Client: The target is a RES domain-containing protein from Bacteroidota.

Target sequence: MLVYRIVHKRYADSLFASGLEGRWNSEGKKVLYTAESISLAYLETLAHRKGLGFNKDFKIMVIKIPSNAEIQTVESSELSKSWRDFRNYFDCQKIGNAWFDADEKLCLKVPSAVVPENWNVVINTFHKDFKKVKLIDVLDFEPDDRLEAIIKNQ

Starting binder: RKIVRERIPPVIYRELMEFYIYLMEEKGIEDKEELFKEIKELLKELKGNPEEFTREVFNELAEDYKEYLKQ

Predicted complex (target, then binder):
């Protein structure tokens, strides 16, 4: 299974996880956030960076998850009505922390907060099978000029 | 201690903190002058204002890293 992550070029050659808190992890739990498609990764990064946009210093990581990876899936029906609210991660982190601490399944598959019909894949970097997750390519990121013009006008 | 985080957009500050952790843990860089220089260059590449990356902001990152380690 291929998943995608957009990062600054300075650490695009490493499956580095900072352990900073996110929607699905409390601080200290070193997970990698990925998207099911490059377009989803792009939309999520735009939403996160708002009007800051992108440049040639950003890269697309192409990450291969082994086909036999154990995946826990969170359906939207399991989530509170407000789970997408960026001001409160508590309910999502409860699920993600339980998954991470159990350390049984390599991946947590969750709805995107930006496009809930699409999937993010969160990877436990402490899992015994993390060594089978491979960075297989690093692509240049060249956004369409029309999209960049819209972002800069905000 | 001064609250210096307000001079840098929160999304940029998070990216600087992530890079601080990367330099310390992945690259093993612990020299404060080297860290300051590298992070100031990153702020420029993230389209931040490098003039706002003062020694006070850097010291805040270093303190936040110490709190991060307690996790």

Consultant: All structures and binding effects here are computed predictions, so experiments might show something different.

Client: The first variant is E41Q+E45W, on binder helix 3. E41 rests against target R10. E45 forms a salt bridge with R10, hydrogen-bonds to target H8 and, through its backbone, N55, and sits near the like-charged target D57. What happens?

Consultant: The calculation has no real preference, so the starting design remains the baseline. Q41 makes no lasting contact, while W45 lies against target H8 and R10 and keeps the backbone bond. Aromatic packing and relief from charge repulsion may offset the lost salt bridge.

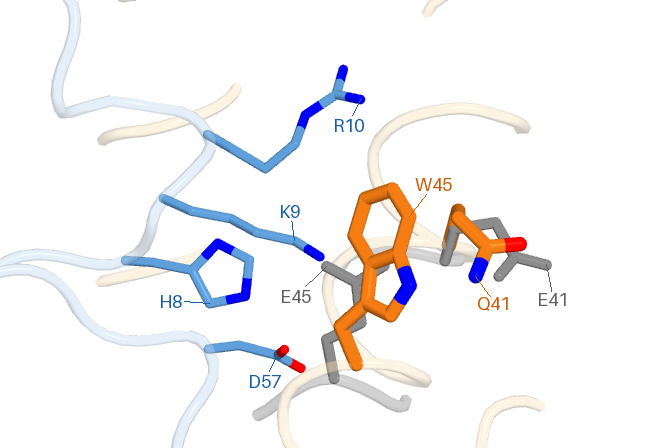
E41Q+E45W near target H8, R10 and D57, with old side chains in gray, new ones in orange and target residues in blue. Only one of the repeated predictions is pictured each time, with dashes for its possible hydrogen bonds; the text counts only contacts that most of the models share.

Client: What about E18G+E45K? Binder E18, on helix 2, hydrogen-bonds to target S18 and touches L20, while E45 pairs with target R10.

Consultant: This variant is strongly disfavored by the calculation. No reliable binding arrangement emerges, so contacts cannot explain it. Glycine may loosen the helix and lysine may repel target R10, but their effects cannot be separated.

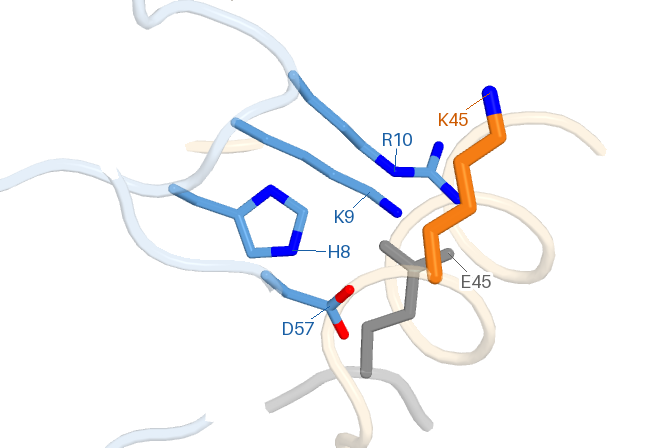
E45K, overlaid on the earlier design's pose, beside target H8, R10 and D57.

Client: How does E38D+Y68A fare? On helix 3, E38 forms a salt bridge with target R10. On helix 4, Y68 hydrogen-bonds to the target's S18 backbone and lies against G19 and E27.

Consultant: It comes out about level, and the baseline stays. D38 only grazes target R10, and A68 hardly reaches target E27. That suggests neither original set of contacts is essential.

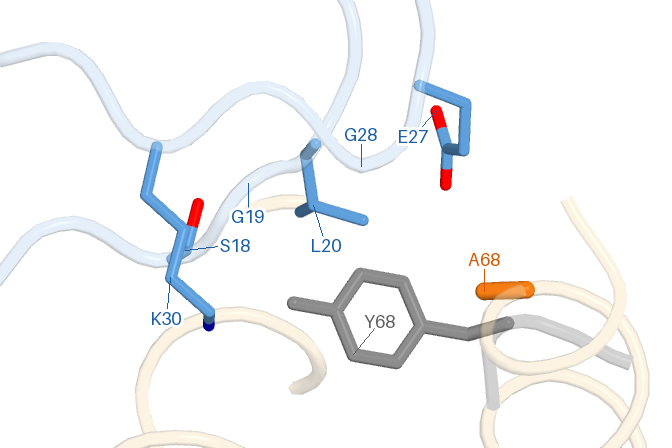
Y68A beside target S18, G19 and E27.

Client: And E18D+L46V? Binder E18 meets target S18 and L20, and L46, on helix 3, leans on target F58.

Consultant: The calculation disfavors the pair. D18 keeps the hydrogen bond to target S18 but loses the packing, and V46 has no stable partner. Binder E45 also loses its salt bridge with target R10, although E41 gains one. The shorter side chains probably fall short of their hydrophobic partners, and either could be responsible.

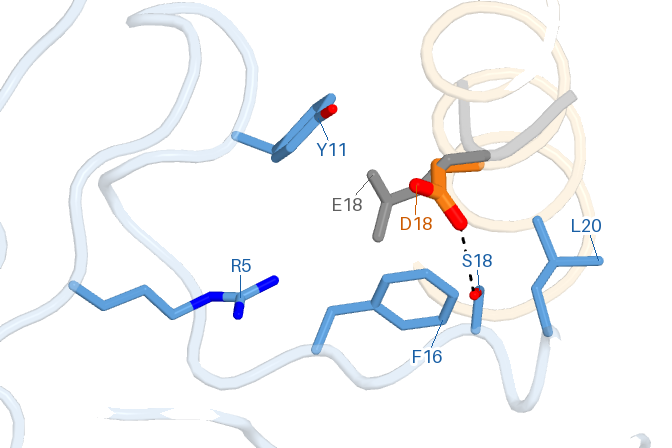
E18D among target Y11, S18 and L20.

Client: What does E45D do alone, given the glutamate's contacts with target H8, R10 and N55?

Consultant: The prediction is essentially unchanged, so the substitution is not kept. D45 makes the same contacts and remains near target D57. The shorter acid apparently reaches this site just as well.

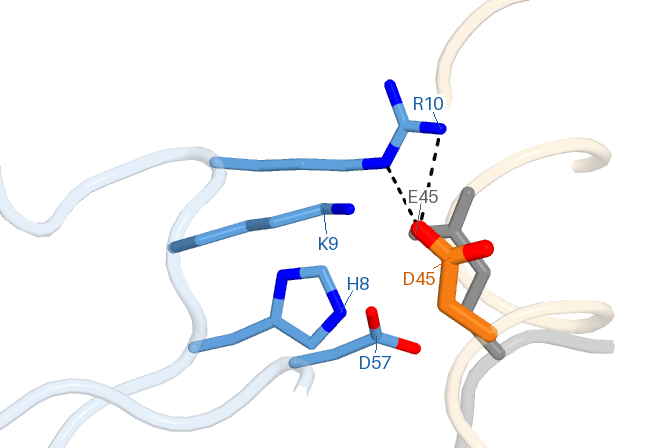
E45D beside target H8, R10 and D57.

Client: Suppose it comes as E15D+E45D. Binder E15, on helix 2, has a salt bridge with target R49, and E45 has the contacts just described.

Consultant: This combination is favored by the calculation and becomes the baseline. Both salt bridges persist, and binder L46 gains contact with target G53, though D45 loses its hydrogen bond to target H8 and E26 leaves target F16. Since E45D alone is neutral, E15D probably matters, by itself or with D45. A shorter side chain might hold target R49 with less loss of flexibility.

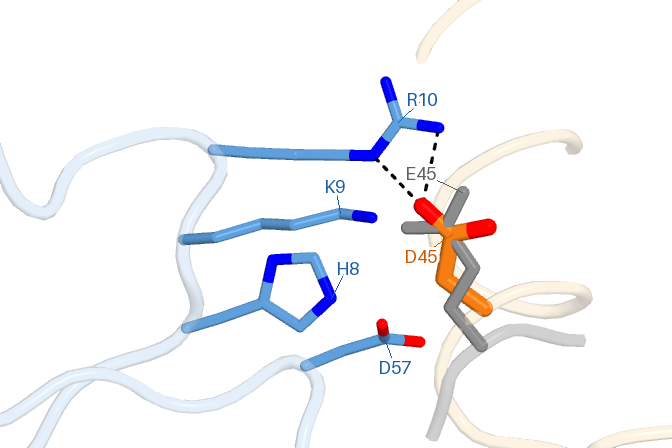
E45D, from the paired substitution, near target H8, R10 and D57.

Client: Next is E26Q+Y68L. In this baseline, E26 on helix 2 hydrogen-bonds to target S14. Y68 touches target S18, G19 and E27, with hydrogen bonds to K30 and the S18 backbone.

Consultant: The calculation favors it, and both substitutions carry forward. Q26 only brushes target S14 and F16, L68 rests on target E27, and binder Q71 picks up target G28. With hydrogen bonds lost, the contacts do not readily explain the gain, and neither substitution can be credited alone.

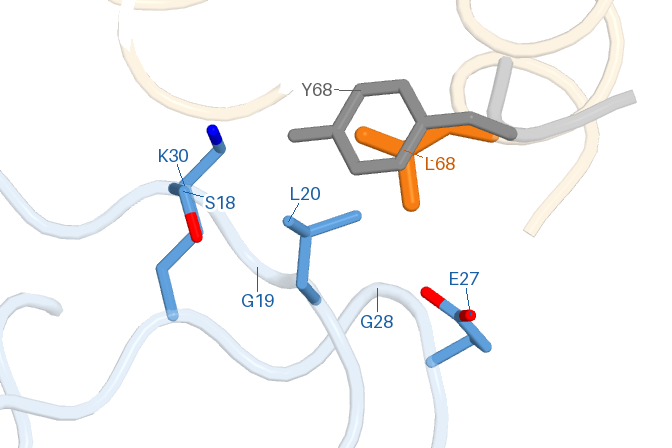
Y68L near target S18, G19, E27, G28 and K30.

Client: What about F19Y? This helix 2 phenylalanine lies against target R10 and Y11.

Consultant: Tyrosine is favored by the calculation and joins the baseline. Its ring keeps both partners, and binder Q26 settles against target F16. No new hydrogen bond appears for the hydroxyl, but a more polar ring edge may suit the neighboring arginine and tyrosine.

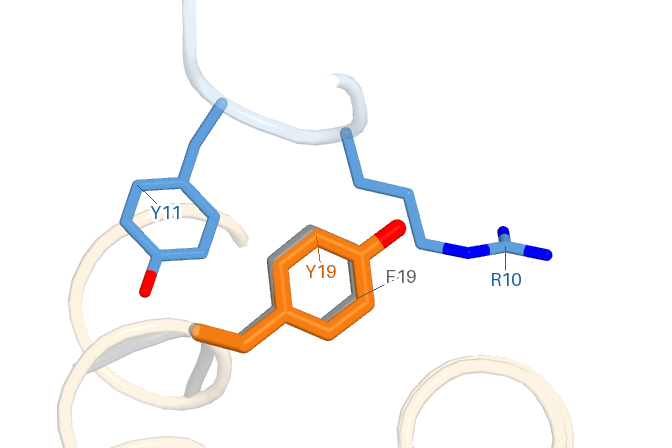
F19Y against target R10 and Y11.

Client: How about V4A+I21V? V4, on helix 1, has no lasting target contact. I21, on helix 2, nestles among target F16, S18 and L20.

Consultant: Neither favored nor disfavored, it leaves the baseline in place. A4 stays out of contact, and V21 retains only target S18. Binder L68 now touches target L20 and Q26 hydrogen-bonds to target S14, which may compensate for the reduced packing.

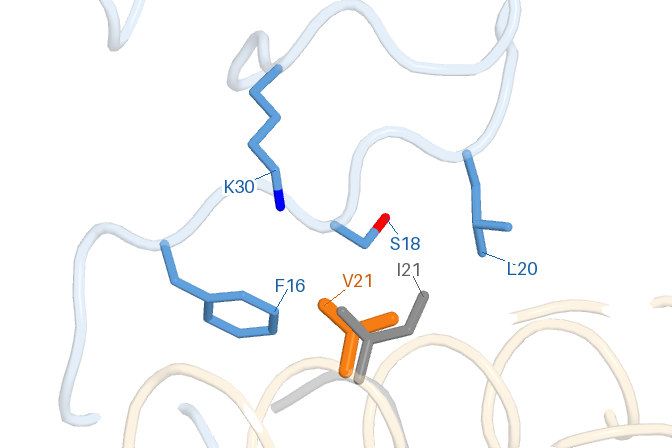
I21V beside target F16, S18 and L20.

Client: And Y19A+E41Q? The Y19 ring sits against target R10 and Y11, while E41 now scarcely reaches R10.

Consultant: The calculation disfavors this by a wide margin. A19 makes a backbone hydrogen bond to target Y11, but the ring packing is gone, and Q41 has no steady partner. Binder E18 loses its bond to target Y11, and binder Y22 and K27 lose theirs to target D13. Removing the ring is the likelier cause, since E41Q is tolerated in an earlier pair, though neither is tested alone.

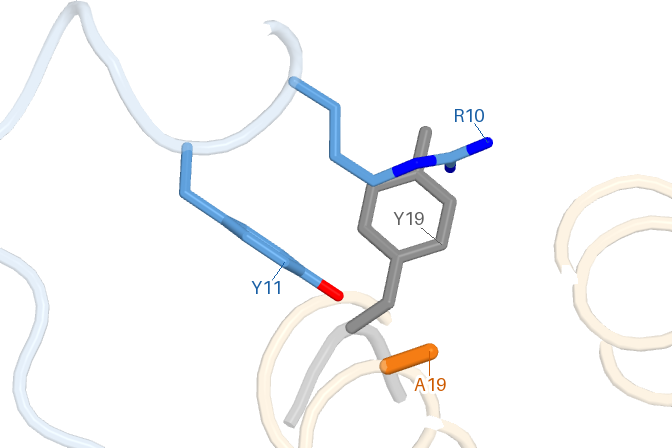
Y19A beside target R10 and Y11.

Client: What happens with I12L+R14Y, both on helix 2? I12 contacts target L52. R14 lies along target L20 and hydrogen-bonds to the backbone of E21.

Consultant: That pair is heavily disfavored. L12 loses target L52, and Y14 keeps target L20 without the backbone bond. Binder D45 also loses its bond to target N55. Isoleucine's branching may fit better than leucine's, and tyrosine may be unable to place a donor where arginine does, but the share of each is unknown.

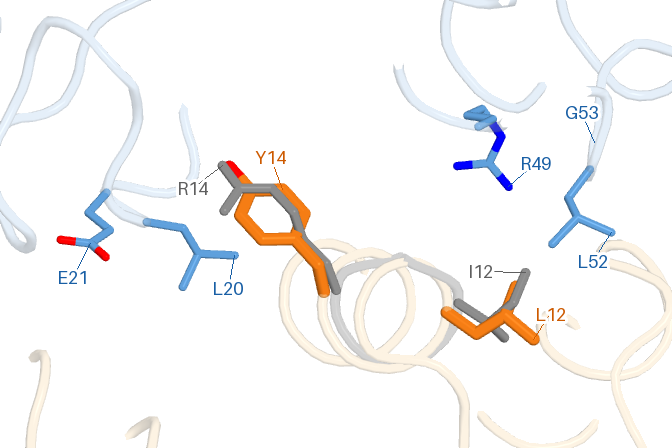
I12L+R14Y near target L20, E21 and L52.

Client: Does T54I matter? T54 sits in a binder loop with no persistent target contact.

Consultant: It is disfavored by the calculation. I54 makes no steady contact either, yet binder E18 loses target Y11 and L20, and Y22 loses its bond to target D13. Local contacts offer no explanation; the loop may influence how the helices sit.

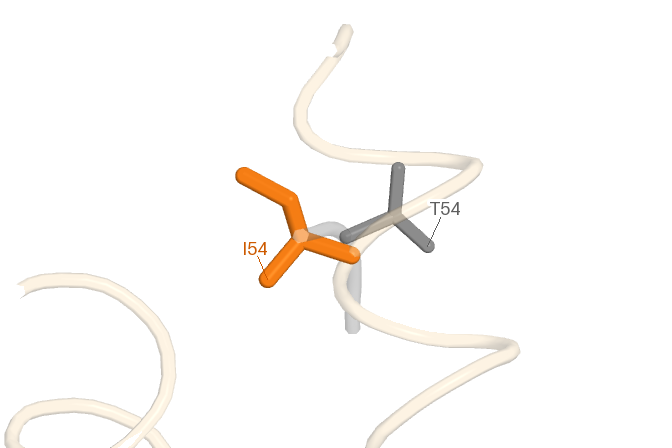
T54I, with no target residue close enough to be drawn.

Client: What about D15N, at the aspartate that forms a salt bridge with target R49?

Consultant: The calculation treats the two about equally, so D15 stays. N15 hydrogen-bonds to target Y11 and R49. A negative charge therefore seems dispensable here if a short polar side chain can supply hydrogen bonds.

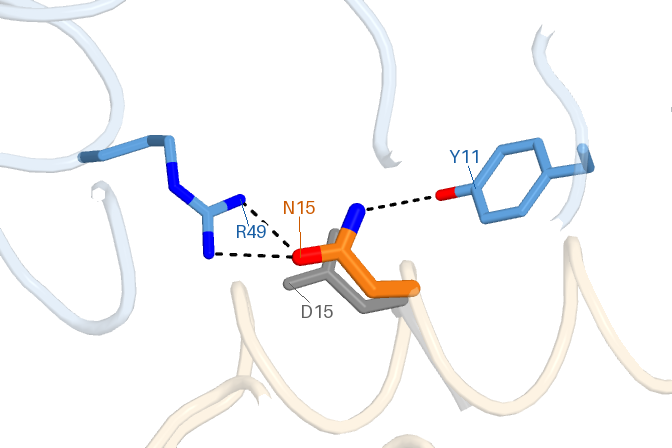
D15N beside target Y11 and R49.

Client: How does I21Y fare, where the isoleucine touches target F16, S18 and L20?

Consultant: The calculation strongly disfavors tyrosine here. Y21 keeps target S18 and L20 but loses F16. Binder Y22 and K27 lose their bonds to target D13, and E18 leaves target L20. Since the smaller valine is tolerated in a pair, the ring is probably too bulky and displaces its neighbors.

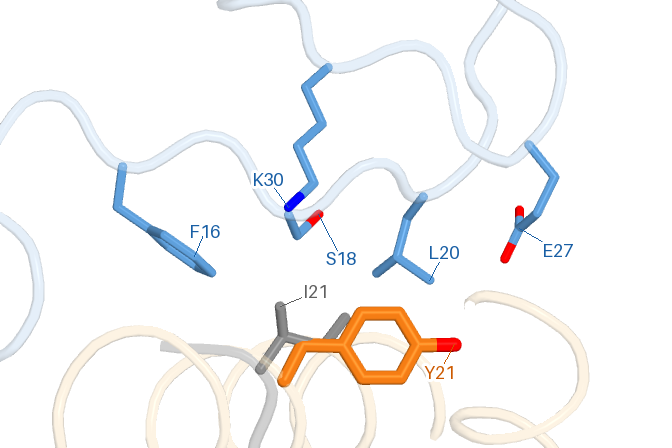
I21Y among target F16, S18, L20 and K30.

Client: And L46Y? Binder L46 currently rests against target G53 and F58.

Consultant: Relative to the baseline, it is disfavored. Y46 keeps both partners and adds target H8, but binder E38 loses its salt bridge with target R10, and E18 its bond to target Y11. Accommodating the larger ring may cost more elsewhere than it gains locally.

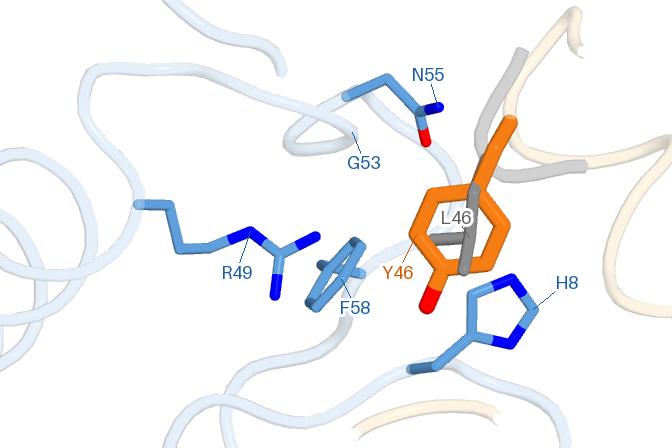
L46Y near target H8, G53 and F58.

Client: What does I21V+E41G do? I21 contacts target F16, S18 and L20, and E41 just skims target R10.

Consultant: The result is roughly a tie, and the baseline holds. V21 again keeps only target S18, while G41 makes a backbone hydrogen bond to target R10. Binder E18 trades its bond to target Y11 for a salt bridge with target R5. These polar contacts may balance the lost packing.

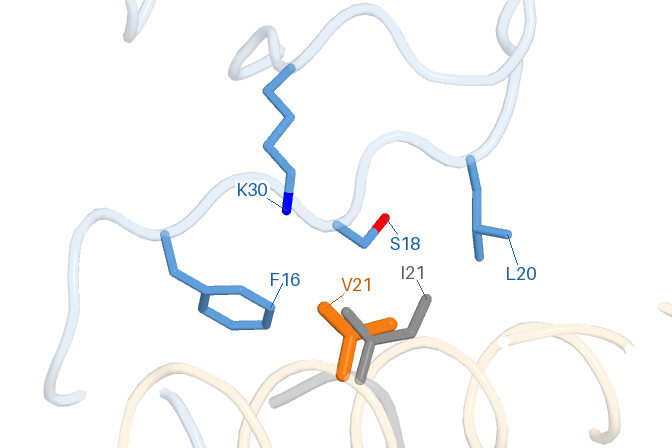
I21V near target F16, S18, L20 and K30.

Client: Which design comes out best overall?

Consultant: The one carrying E15D+F19Y+E26Q+E45D+Y68L. The calculation strongly favors it over the start, and its interface is predicted with confidence.

Final binder: RKIVRERIPPVIYRDLMEYYIYLMEQKGIEDKEELFKEIKELLKDLKGNPEEFTREVFNELAEDYKELLKQ

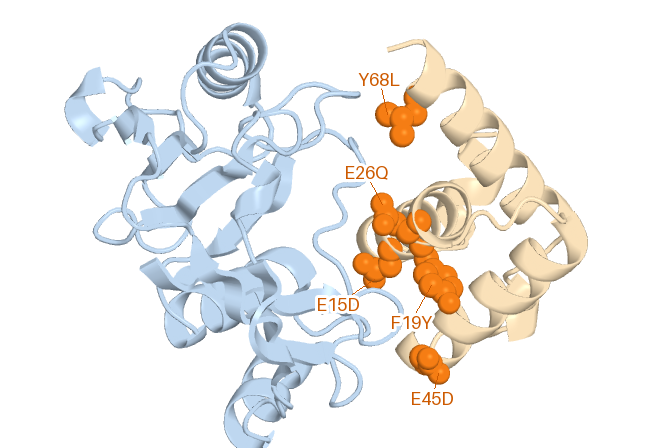
The whole final complex, with the target in pale blue, the binder in pale orange and side chains that differ from the start as orange spheres.

Client: What does this target want from a binder?

Consultant: The predictions favor an interface carried mainly by binder helix 2. They prefer an aromatic ring at 19, tyrosine over phenylalanine, against target R10 and Y11, and a compact aliphatic residue at 21 near target F16, S18 and L20. Position 15 suits a short polar residue, aspartate or asparagine, facing target R49. Paired substitutions also suggest keeping binder I12 for target L52, R14 for the target's E21 backbone, and E18 for target Y11 and L20.

On helix 3, they favor leucine at 46 against target G53 and F58. Position 45 accepts either acid beside target R10, and even tryptophan in one pair, while 41 appears permissive. Position 68, on helix 4, does not need tyrosine.

The predictions argue against tyrosine at 21 or 46, isoleucine at loop position 54, and the pairs that remove the ring at 19 or combine glycine at 18 with lysine at 45. Several disfavored variants lose bonds from binder Y22 or K27 to target D13, so a substitution is best judged by its modelled effect across the whole interface.